Mutations in a minibinder against a Gynuella sunshinyii putative esterase

The target is a putative esterase from Gynuella sunshinyii.

Target sequence: MLADLVVQSRHNGVEPVFIGSSLGGFFAWQLAAEFAVKAVLVNPAVQPDISLQHYPDTVQNPYTGETLHINQNVIETLKKWRETRRIPNKQIMLVLQTGDEVLDYRDALSRFPVSQALIQPRGSHRFEQFETTLPAISHFLNLNK

Starting binder sequence: MKYLYNPKNKKGGMFLLSAKINGKLDIVVAALLIPPVSKEEEEQLEKIAEAFEKKYKVEFTFV

Computed backbone of the complex, before any changes:
């Protein structure tokens, strides 16, 4: 699904860029590694195979009622990706708040030690005052007008 | 919140929003990948999308 978006956008002459938060950040990393697309990771999960162990084996989508299964195959696939996927340092910008109470921001810094980073003191996992990051993000994504 | 419900997301999981800026870039905002989704993370998705909509005069839509 996400890989199809990249292929289709480029086929239409449009370069895709990704902004992912939390687990969305993990998948944005994978896309940056595979397709060399730029990705901004906002308070990202960088080891979701470990982080997801805190959830039940099944979860329910609160909007559709659909049941999602977080089985061992999903965990092992995420672990394999975390352990084997290259680190696309040039394609990654980290956007972190040190007060993230869900994910330790130091784990993201350890995973991407030479990527560009915007690090704000305090804040939270939901990322307070996100609009303050837009100048740096816009510069990284070449969105200056 | 205008992004709380996606009628195309019948399997749950990730909410994906996209917008085209300057006719050349698709910005894809991937948020909230595993239920249960906290209200804080839903609000973060909305804040990210709204910040870009205001700055670039675009409208994000579900992928």
């Amino acid at each position: 699904m996400l890989a199809d978006l990249v292929v289709q956008s480029r086929h239409n002459g449009v370069e895709p860029v990704f902004i992912g938060s939390s687990l969305g950040g993990f998948f944005a990393w994978q896309l940056a590694a595979e397709f060399a697309v730029k990705a901004v990771l906002v308070n990202p999960a960088v080891q979701p195979d470990i982080s997801l162990q805190h959830y039940p084996d099944t979860v329910q989508n609160p909007y559709t009622g659909e049941t999602l299964h977080i089985n061992q195959n999903v965990i092992e696939t995420l672990k394999k990706w975390r352990e084997t996927r290259r680190i696309p340092n040039k394609q990654i910008m980290l956007v972190l708040q040190t007060g993230d109470e869900v994910l330790d921001y130091r784990d993201a810094l350890s995973r991407f030690p030479v990527s560009q980073a915007l690090i704000q003191p305090r804040g939270s996992h939901r990322f307070e005052q996100f609009e303050t990051t837009l100048p740096a993000i816009s510069h990284f994504l070449n969105l200056n007008k | 919140m205008k992004y709380l419900y996606n009628p195309k997301n019948k399997k749950g999981g990730m909410f994906l929003l996209s917008a085209k800026i300057n006719g050349k870039l698709d910005i894809v905002v991937a948020a909230l990948l595993i239920p249960p989704v906290s209200k804080e993370e839903e609000e973060q998705l909305e804040k990210i999308a709204e910040a870009f909509e205001k700055k670039y005069k675009v409208e994000f839509t579900f992928v």

Every structure and outcome here is a computed prediction, and none has been measured at the bench.

1. The first variant gives the binder alanine in place of Lys24, arginine in place of Gln44 and tyrosine in place of Ile48. Predicted affinity decreases sharply from the starting design, our baseline. There, Gln44 hydrogen-bonds to the target's Ser21 and His125 backbone, Ile48 rests against target Ile19 and Phe130, and Lys24 pairs its backbone with target Glu15. The variant cannot be placed reliably. Larger side chains on the binder's helix may crowd the interface, but no single mutation can be blamed.

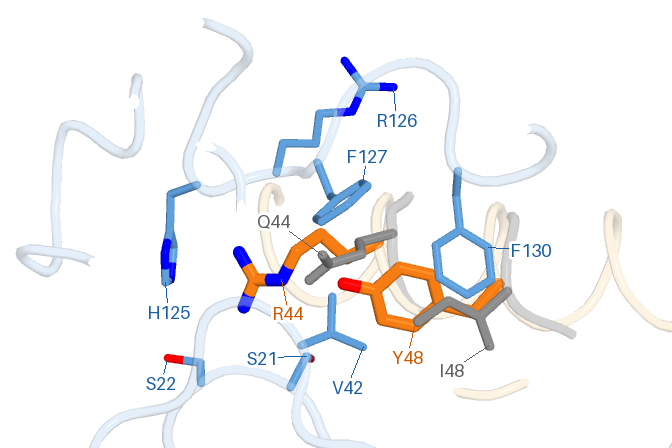
Arginine in place of Gln44 and tyrosine in place of Ile48 near target Ser21, Arg126 and Phe130, with old side chains gray, new ones orange and target residues blue. Dashes in these pictures mark polar contacts in a single prediction; the description keeps to bonds found in a majority of the models.

2. With serine in place of Asn6 and lysine in place of Glu43, computed binding is essentially unchanged, and the baseline stays. Glu43 forms a salt bridge with target Arg126, whereas the lysine finds no lasting partner, and position 6 has none either way. That salt bridge therefore looks dispensable.

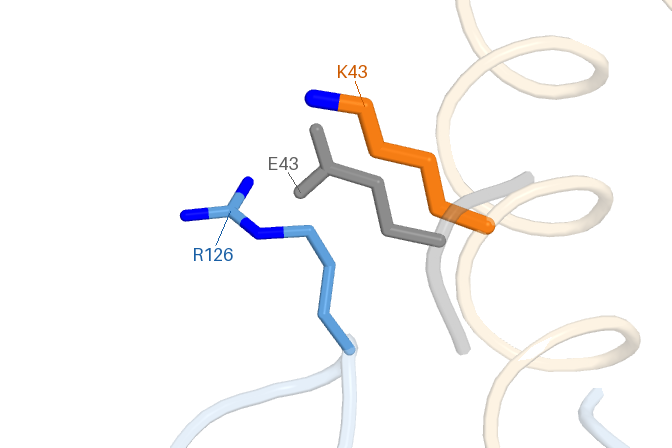
Lysine in place of Glu43, with target Arg126.

3. Valine in place of Leu4, together with arginine in place of Ala51, makes a variant far less likely to bind, by the model. Leu4 only grazes target Tyr63, but Ala51, on the helix, sits against target Phe130 and Leu134. A long, charged side chain plausibly fits that hydrophobic spot badly, although the mutations are not separated and no dependable complex emerges to inspect.

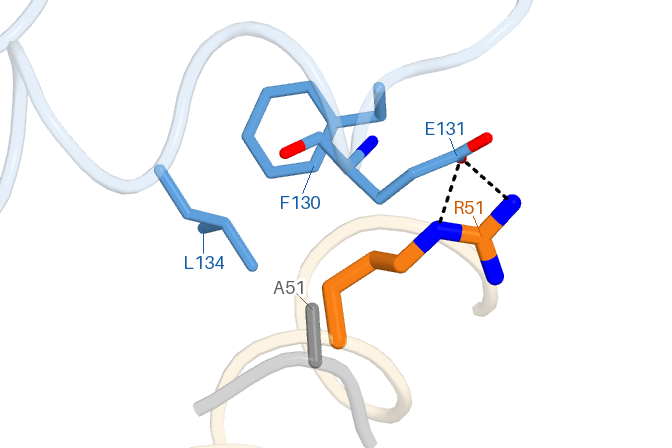
Arginine in place of Ala51, with target Phe130, Glu131 and Leu134.

4. Next come asparagine in place of Lys10, tryptophan in place of Val28 and tyrosine in place of Phe52. The set is computed to be strongly unfavorable. In the baseline, Lys10 is peripheral, Val28 lies on the strand that pairs with the target and touches its Phe18, and Phe52 meets target Ile19 and Leu134. The variant's placement is uncertain, so excess bulk on the strand and a hydroxyl among nonpolar groups are only candidate explanations.

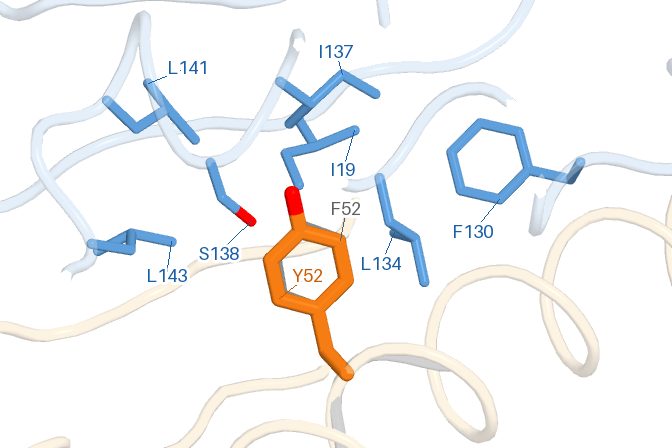
Tyrosine in place of Phe52, with target Ile19, Phe130, Leu134 and Ile137.

5. This variant has tryptophan in place of Pro35, tyrosine in place of Ile48 and isoleucine in place of Phe52. Computed binding goes down. Pro35, at the start of the helix, leans on target Val59, while Ile48 and Phe52 share target Ile19. Reshaping both may spoil the fit of the helix's hydrophobic face, but the model offers no clear arrangement in which to check.

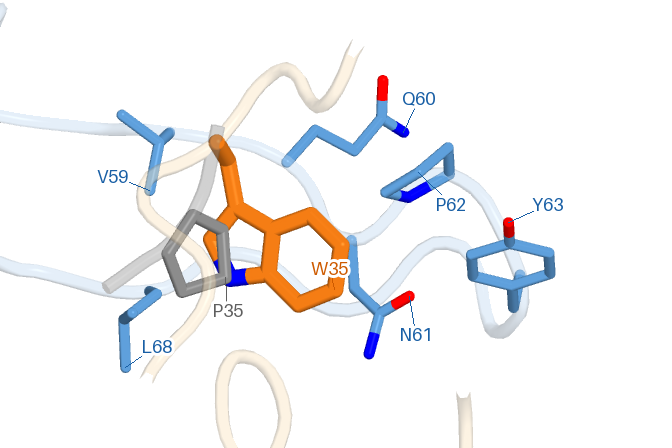
Tryptophan in place of Pro35, with target Val59, Pro62 and Tyr63.

6. Serine in place of Lys10 and threonine in place of Gly12 leave predicted affinity about level, and neither is kept. This binder loop gives up a backbone hydrogen bond from position 12 to target Glu66 and makes one from position 10 to target Asn61. Binder Pro35 also picks up target Gln60 and Pro62, in what seems an even trade.

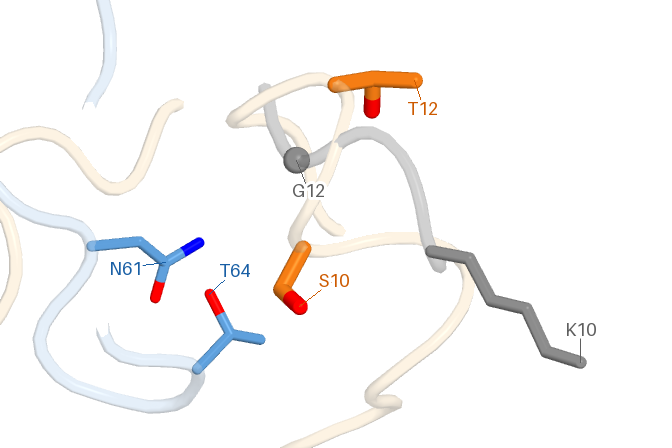
Serine in place of Lys10 and threonine in place of Gly12 near target Asn61 and Thr64, with the old binder superposed on the new pose.

7. With aspartate in place of Leu32 and leucine in place of Tyr56, the binder is less likely to bind, by the model. Leu32 has no persistent contact, while Tyr56 hydrogen-bonds to target Ser138 and lies against target Leu143. Leucine cannot make that side-chain bond, and the new carboxylate could carry its own cost. Without a trustworthy complex, both possibilities stay open.

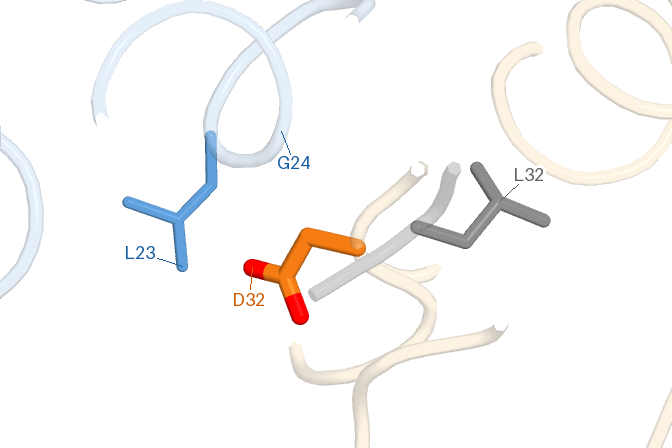
Aspartate in place of Leu32, with target Leu23 and Gly24.

8. Here the binder takes leucine in place of Asp26 and glycine in place of Lys57. Predicted affinity increases greatly, and this becomes the baseline. Asp26 hydrogen-bonds to target Ser9 and pairs its backbone with target Glu15 and Val17; Leu26 instead lies against target Val17 and Ile19. That backbone pairing passes to binder Leu25, suggesting that the strand slips by a residue, and binder Asn22 and Lys24 now reach target Leu143. Position 57 stays off the interface, so leucine covering a nonpolar strand surface is the likelier cause, though it is not tested alone.

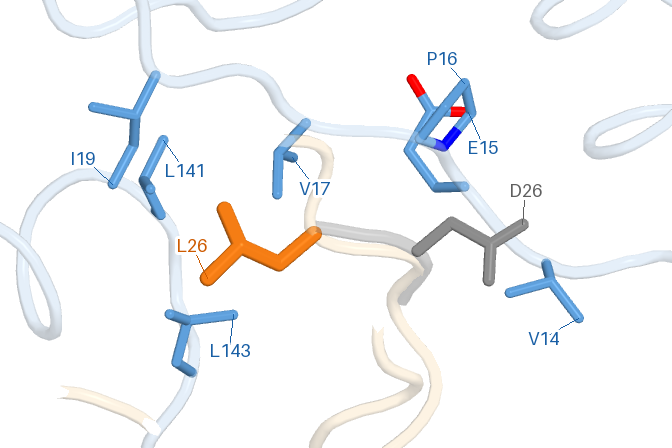
Leucine in place of Asp26, with target Glu15, Val17, Ile19 and Leu143.

9. Isoleucine in place of Leu16 and leucine in place of Ile34 are computed to be roughly neutral, so the baseline holds. Position 16 keeps target Leu2 and adds target Met1. Position 34, in a loop, leaves target Tyr55 and Val59 and merely brushes target Ile70. Either those contacts matter little or gains elsewhere offset them.

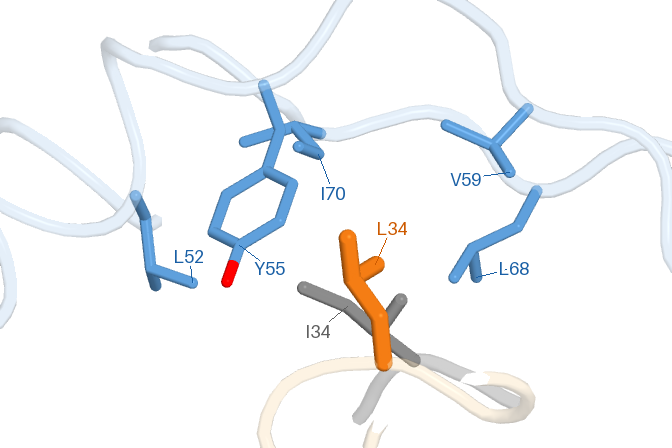
Leucine in place of Ile34, with target Tyr55, Val59 and Ile70.

10. The mutations are valine in place of Leu25, leucine in place of Ile34 and tyrosine in place of Ile48. Predicted affinity decreases. Val25 preserves the backbone pairing with target Glu15 and Val17, and Leu34 retains target Tyr55. Tyr48 still meets target Phe130 but exchanges target Ile19 for Val42. Tyrosine here also features in variants 1 and 5, which hints that it is too large or polar for the site, though it always comes with other mutations.

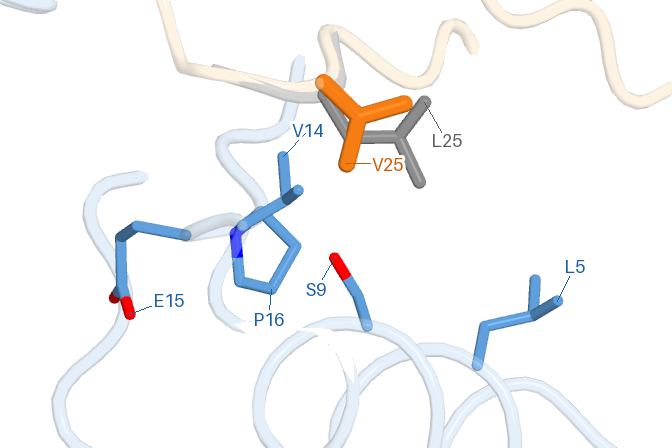
Valine in place of Leu25, with target Val14, Glu15 and Pro16.

11. With phenylalanine in place of Leu33 and isoleucine in place of Val63, the variant is about as likely to bind as the baseline, by the model, and is set aside. The ring keeps target Leu23 and swaps target Leu52 for Phe27 and Leu68, while position 63 stays on target Leu5. Both sites appear to accept a larger hydrophobic group without rewarding it.

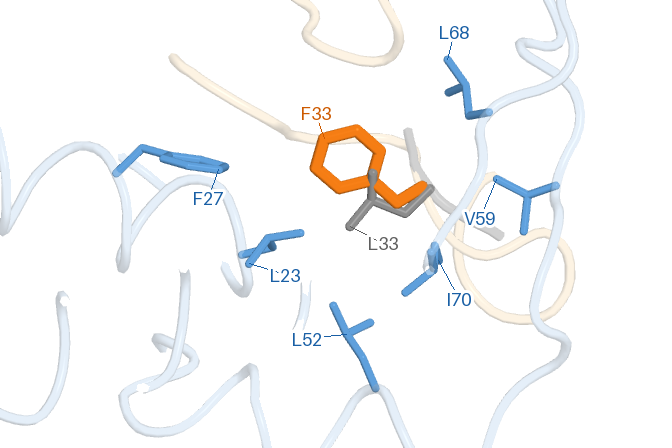
Phenylalanine in place of Leu33, with target Leu23, Phe27, Leu52 and Leu68.

12. Lysine in place of Leu32 is paired with aspartate in place of Glu42. Computed binding hardly moves, and the baseline is retained. The shorter acid still hydrogen-bonds to target Tyr63 and rests against it, and position 32 loses only glancing contacts. Charge as such thus seems tolerable at 32, although lysine says little about the aspartate of variant 7.

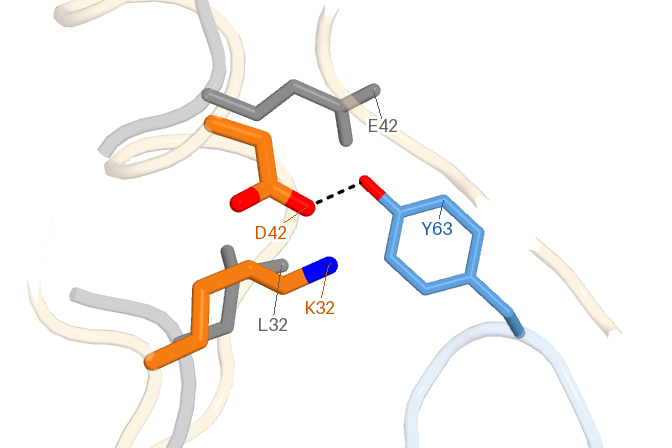
Aspartate in place of Glu42 and lysine in place of Leu32, with target Tyr63.

13. Lysine in place of Tyr5, with leucine in place of Ile34, makes no real difference to predicted affinity, and neither is carried forward. Position 5 lets go of target Tyr63, and position 34 moves from target Tyr55 and Val59 to Leu52. Leu34 finds different partners in different variants, as one might expect of a loosely held loop.

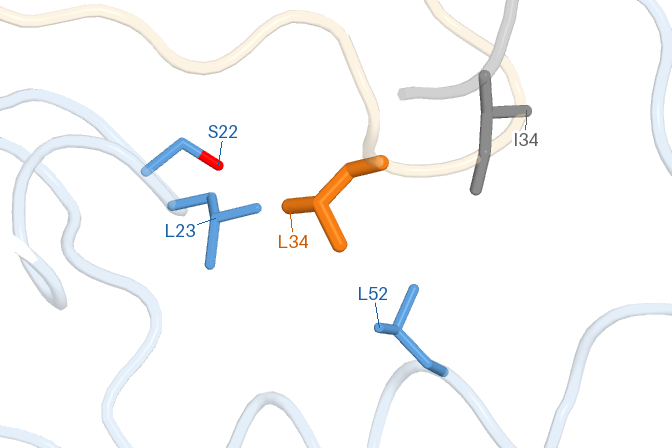
Leucine in place of Ile34 near target Ser22, Leu23 and Leu52, with the old binder superposed on the new pose.

14. This variant has glutamate in place of Pro36 and isoleucine in place of Glu42. Computed binding goes up, and both mutations join the baseline. Glu36 lies against target Tyr55, where the proline had no stable contact in the preceding baseline. Ile42 loses the hydrogen bond to target Tyr63 but stays against it, so nonpolar contact with that tyrosine may be enough. Binder Gly23 also gains backbone pairing with target Glu15, and the credit cannot be divided among these changes.

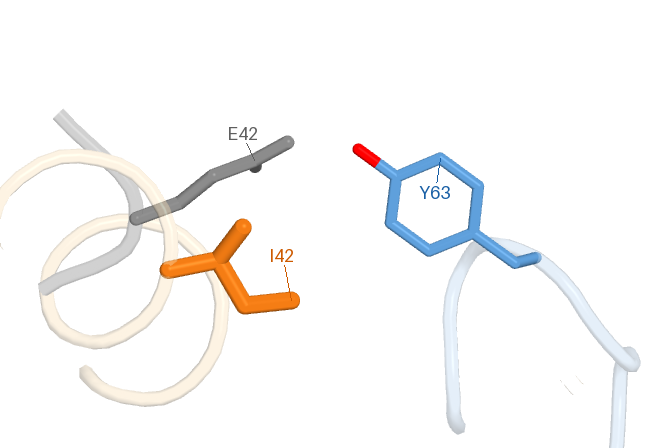
Isoleucine in place of Glu42, with target Tyr63.

15. Lysine in place of Ile27 and valine in place of Ile42 are computed to be unfavorable, and are dropped. The local contacts do not explain this: Lys27 keeps the backbone pairing with target Val17 and Ile19 and still touches Phe18, and Val42 remains on target Tyr63. A charge beside target Phe18 or a smaller group at 42 could be responsible, and binder Gly23 does lose its pairing with target Glu15.

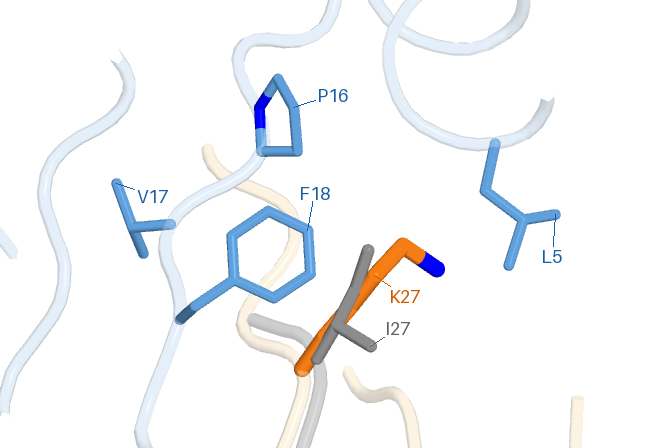
Lysine in place of Ile27, with target Leu5, Pro16, Val17 and Phe18.

16. With arginine in place of Phe15, histidine in place of Gly23 and lysine in place of Glu50, the binder is more likely to bind, by the model, and all three are carried forward. The mutated sites offer no obvious reason, since positions 15 and 50 have no lasting target contact and His23 makes the same backbone pairing as glycine. The effect may be indirect: binder Gln44 gains a hydrogen bond to target Ser21, and binder Lys24 and Tyr56 reach target Asn142 and Asn144, respectively, while some other contacts lapse.

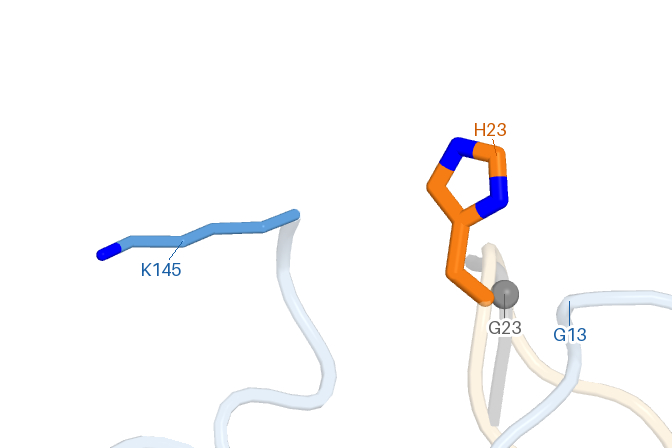
Histidine in place of Gly23, with target Gly13 and Lys145.

17. Valine in place of Ile21 and asparagine in place of His23 leave computed binding much the same, and the baseline stands. Val21 still touches target Leu143, and Asn23 keeps the backbone pairing with target Glu15, so the histidine ring itself seems unnecessary.

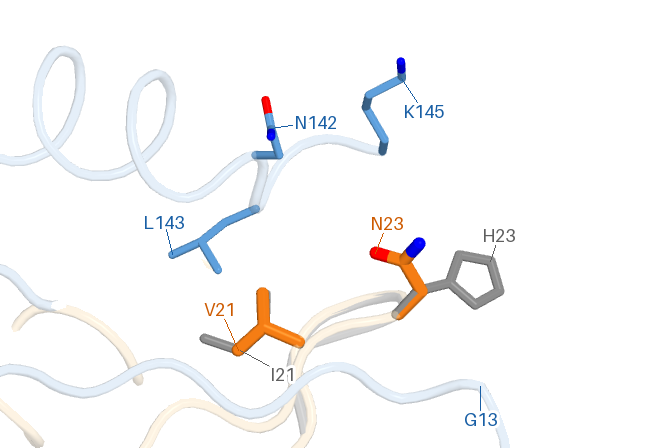
Asparagine in place of His23 and valine in place of Ile21, with target Gly13, Asn142, Leu143 and Lys145.

The best design overall is variant 16, which adds its mutations to those of variants 8 and 14. Its interface is modelled with confidence, and its predicted affinity is far above that of the start.

Final binder sequence: MKYLYNPKNKKGGMRLLSAKINHKLLIVVAALLIPEVSKEEIEQLEKIAKAFEKKYGVEFTFV

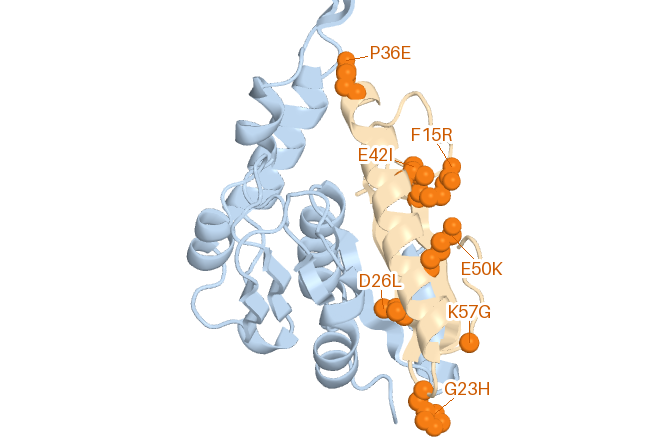
The whole final complex, with the target pale blue, the binder pale orange and the side chains that differ from the start as orange spheres.

The predictions favor a binder that lays a strand along the target's Glu15 to Ile19, with backbone pairing from binder positions 23, 25, 27 and 29. From 25 to 29 they favor aliphatic side chains, notably leucine at 26 against target Val17 and Ile19, and isoleucine at 27 beside target Phe18. On the binder's helix, Ile48, Ala51 and Phe52 cover the hydrophobic patch around target Ile19, Phe130 and Leu134. Hydrogen bonds flank that patch, from binder Gln44 to target Ser21 and from binder Tyr56 to target Ser138.

Glutamate at binder position 36 and isoleucine at 42 are favored as a pair, and Arg15, His23 and Lys50 as a group, though of these only His23 holds a steady contact in the final complex. The binder's loop positions 10, 12, 33 and 34 and its salt bridge to target Arg126 look negotiable. With the caution that every mutation came in company, the predictions argue against tyrosine at 48, a long charged residue at 27 or 51, a bulky ring at 28, and replacing Gln44, Phe52 or Tyr56.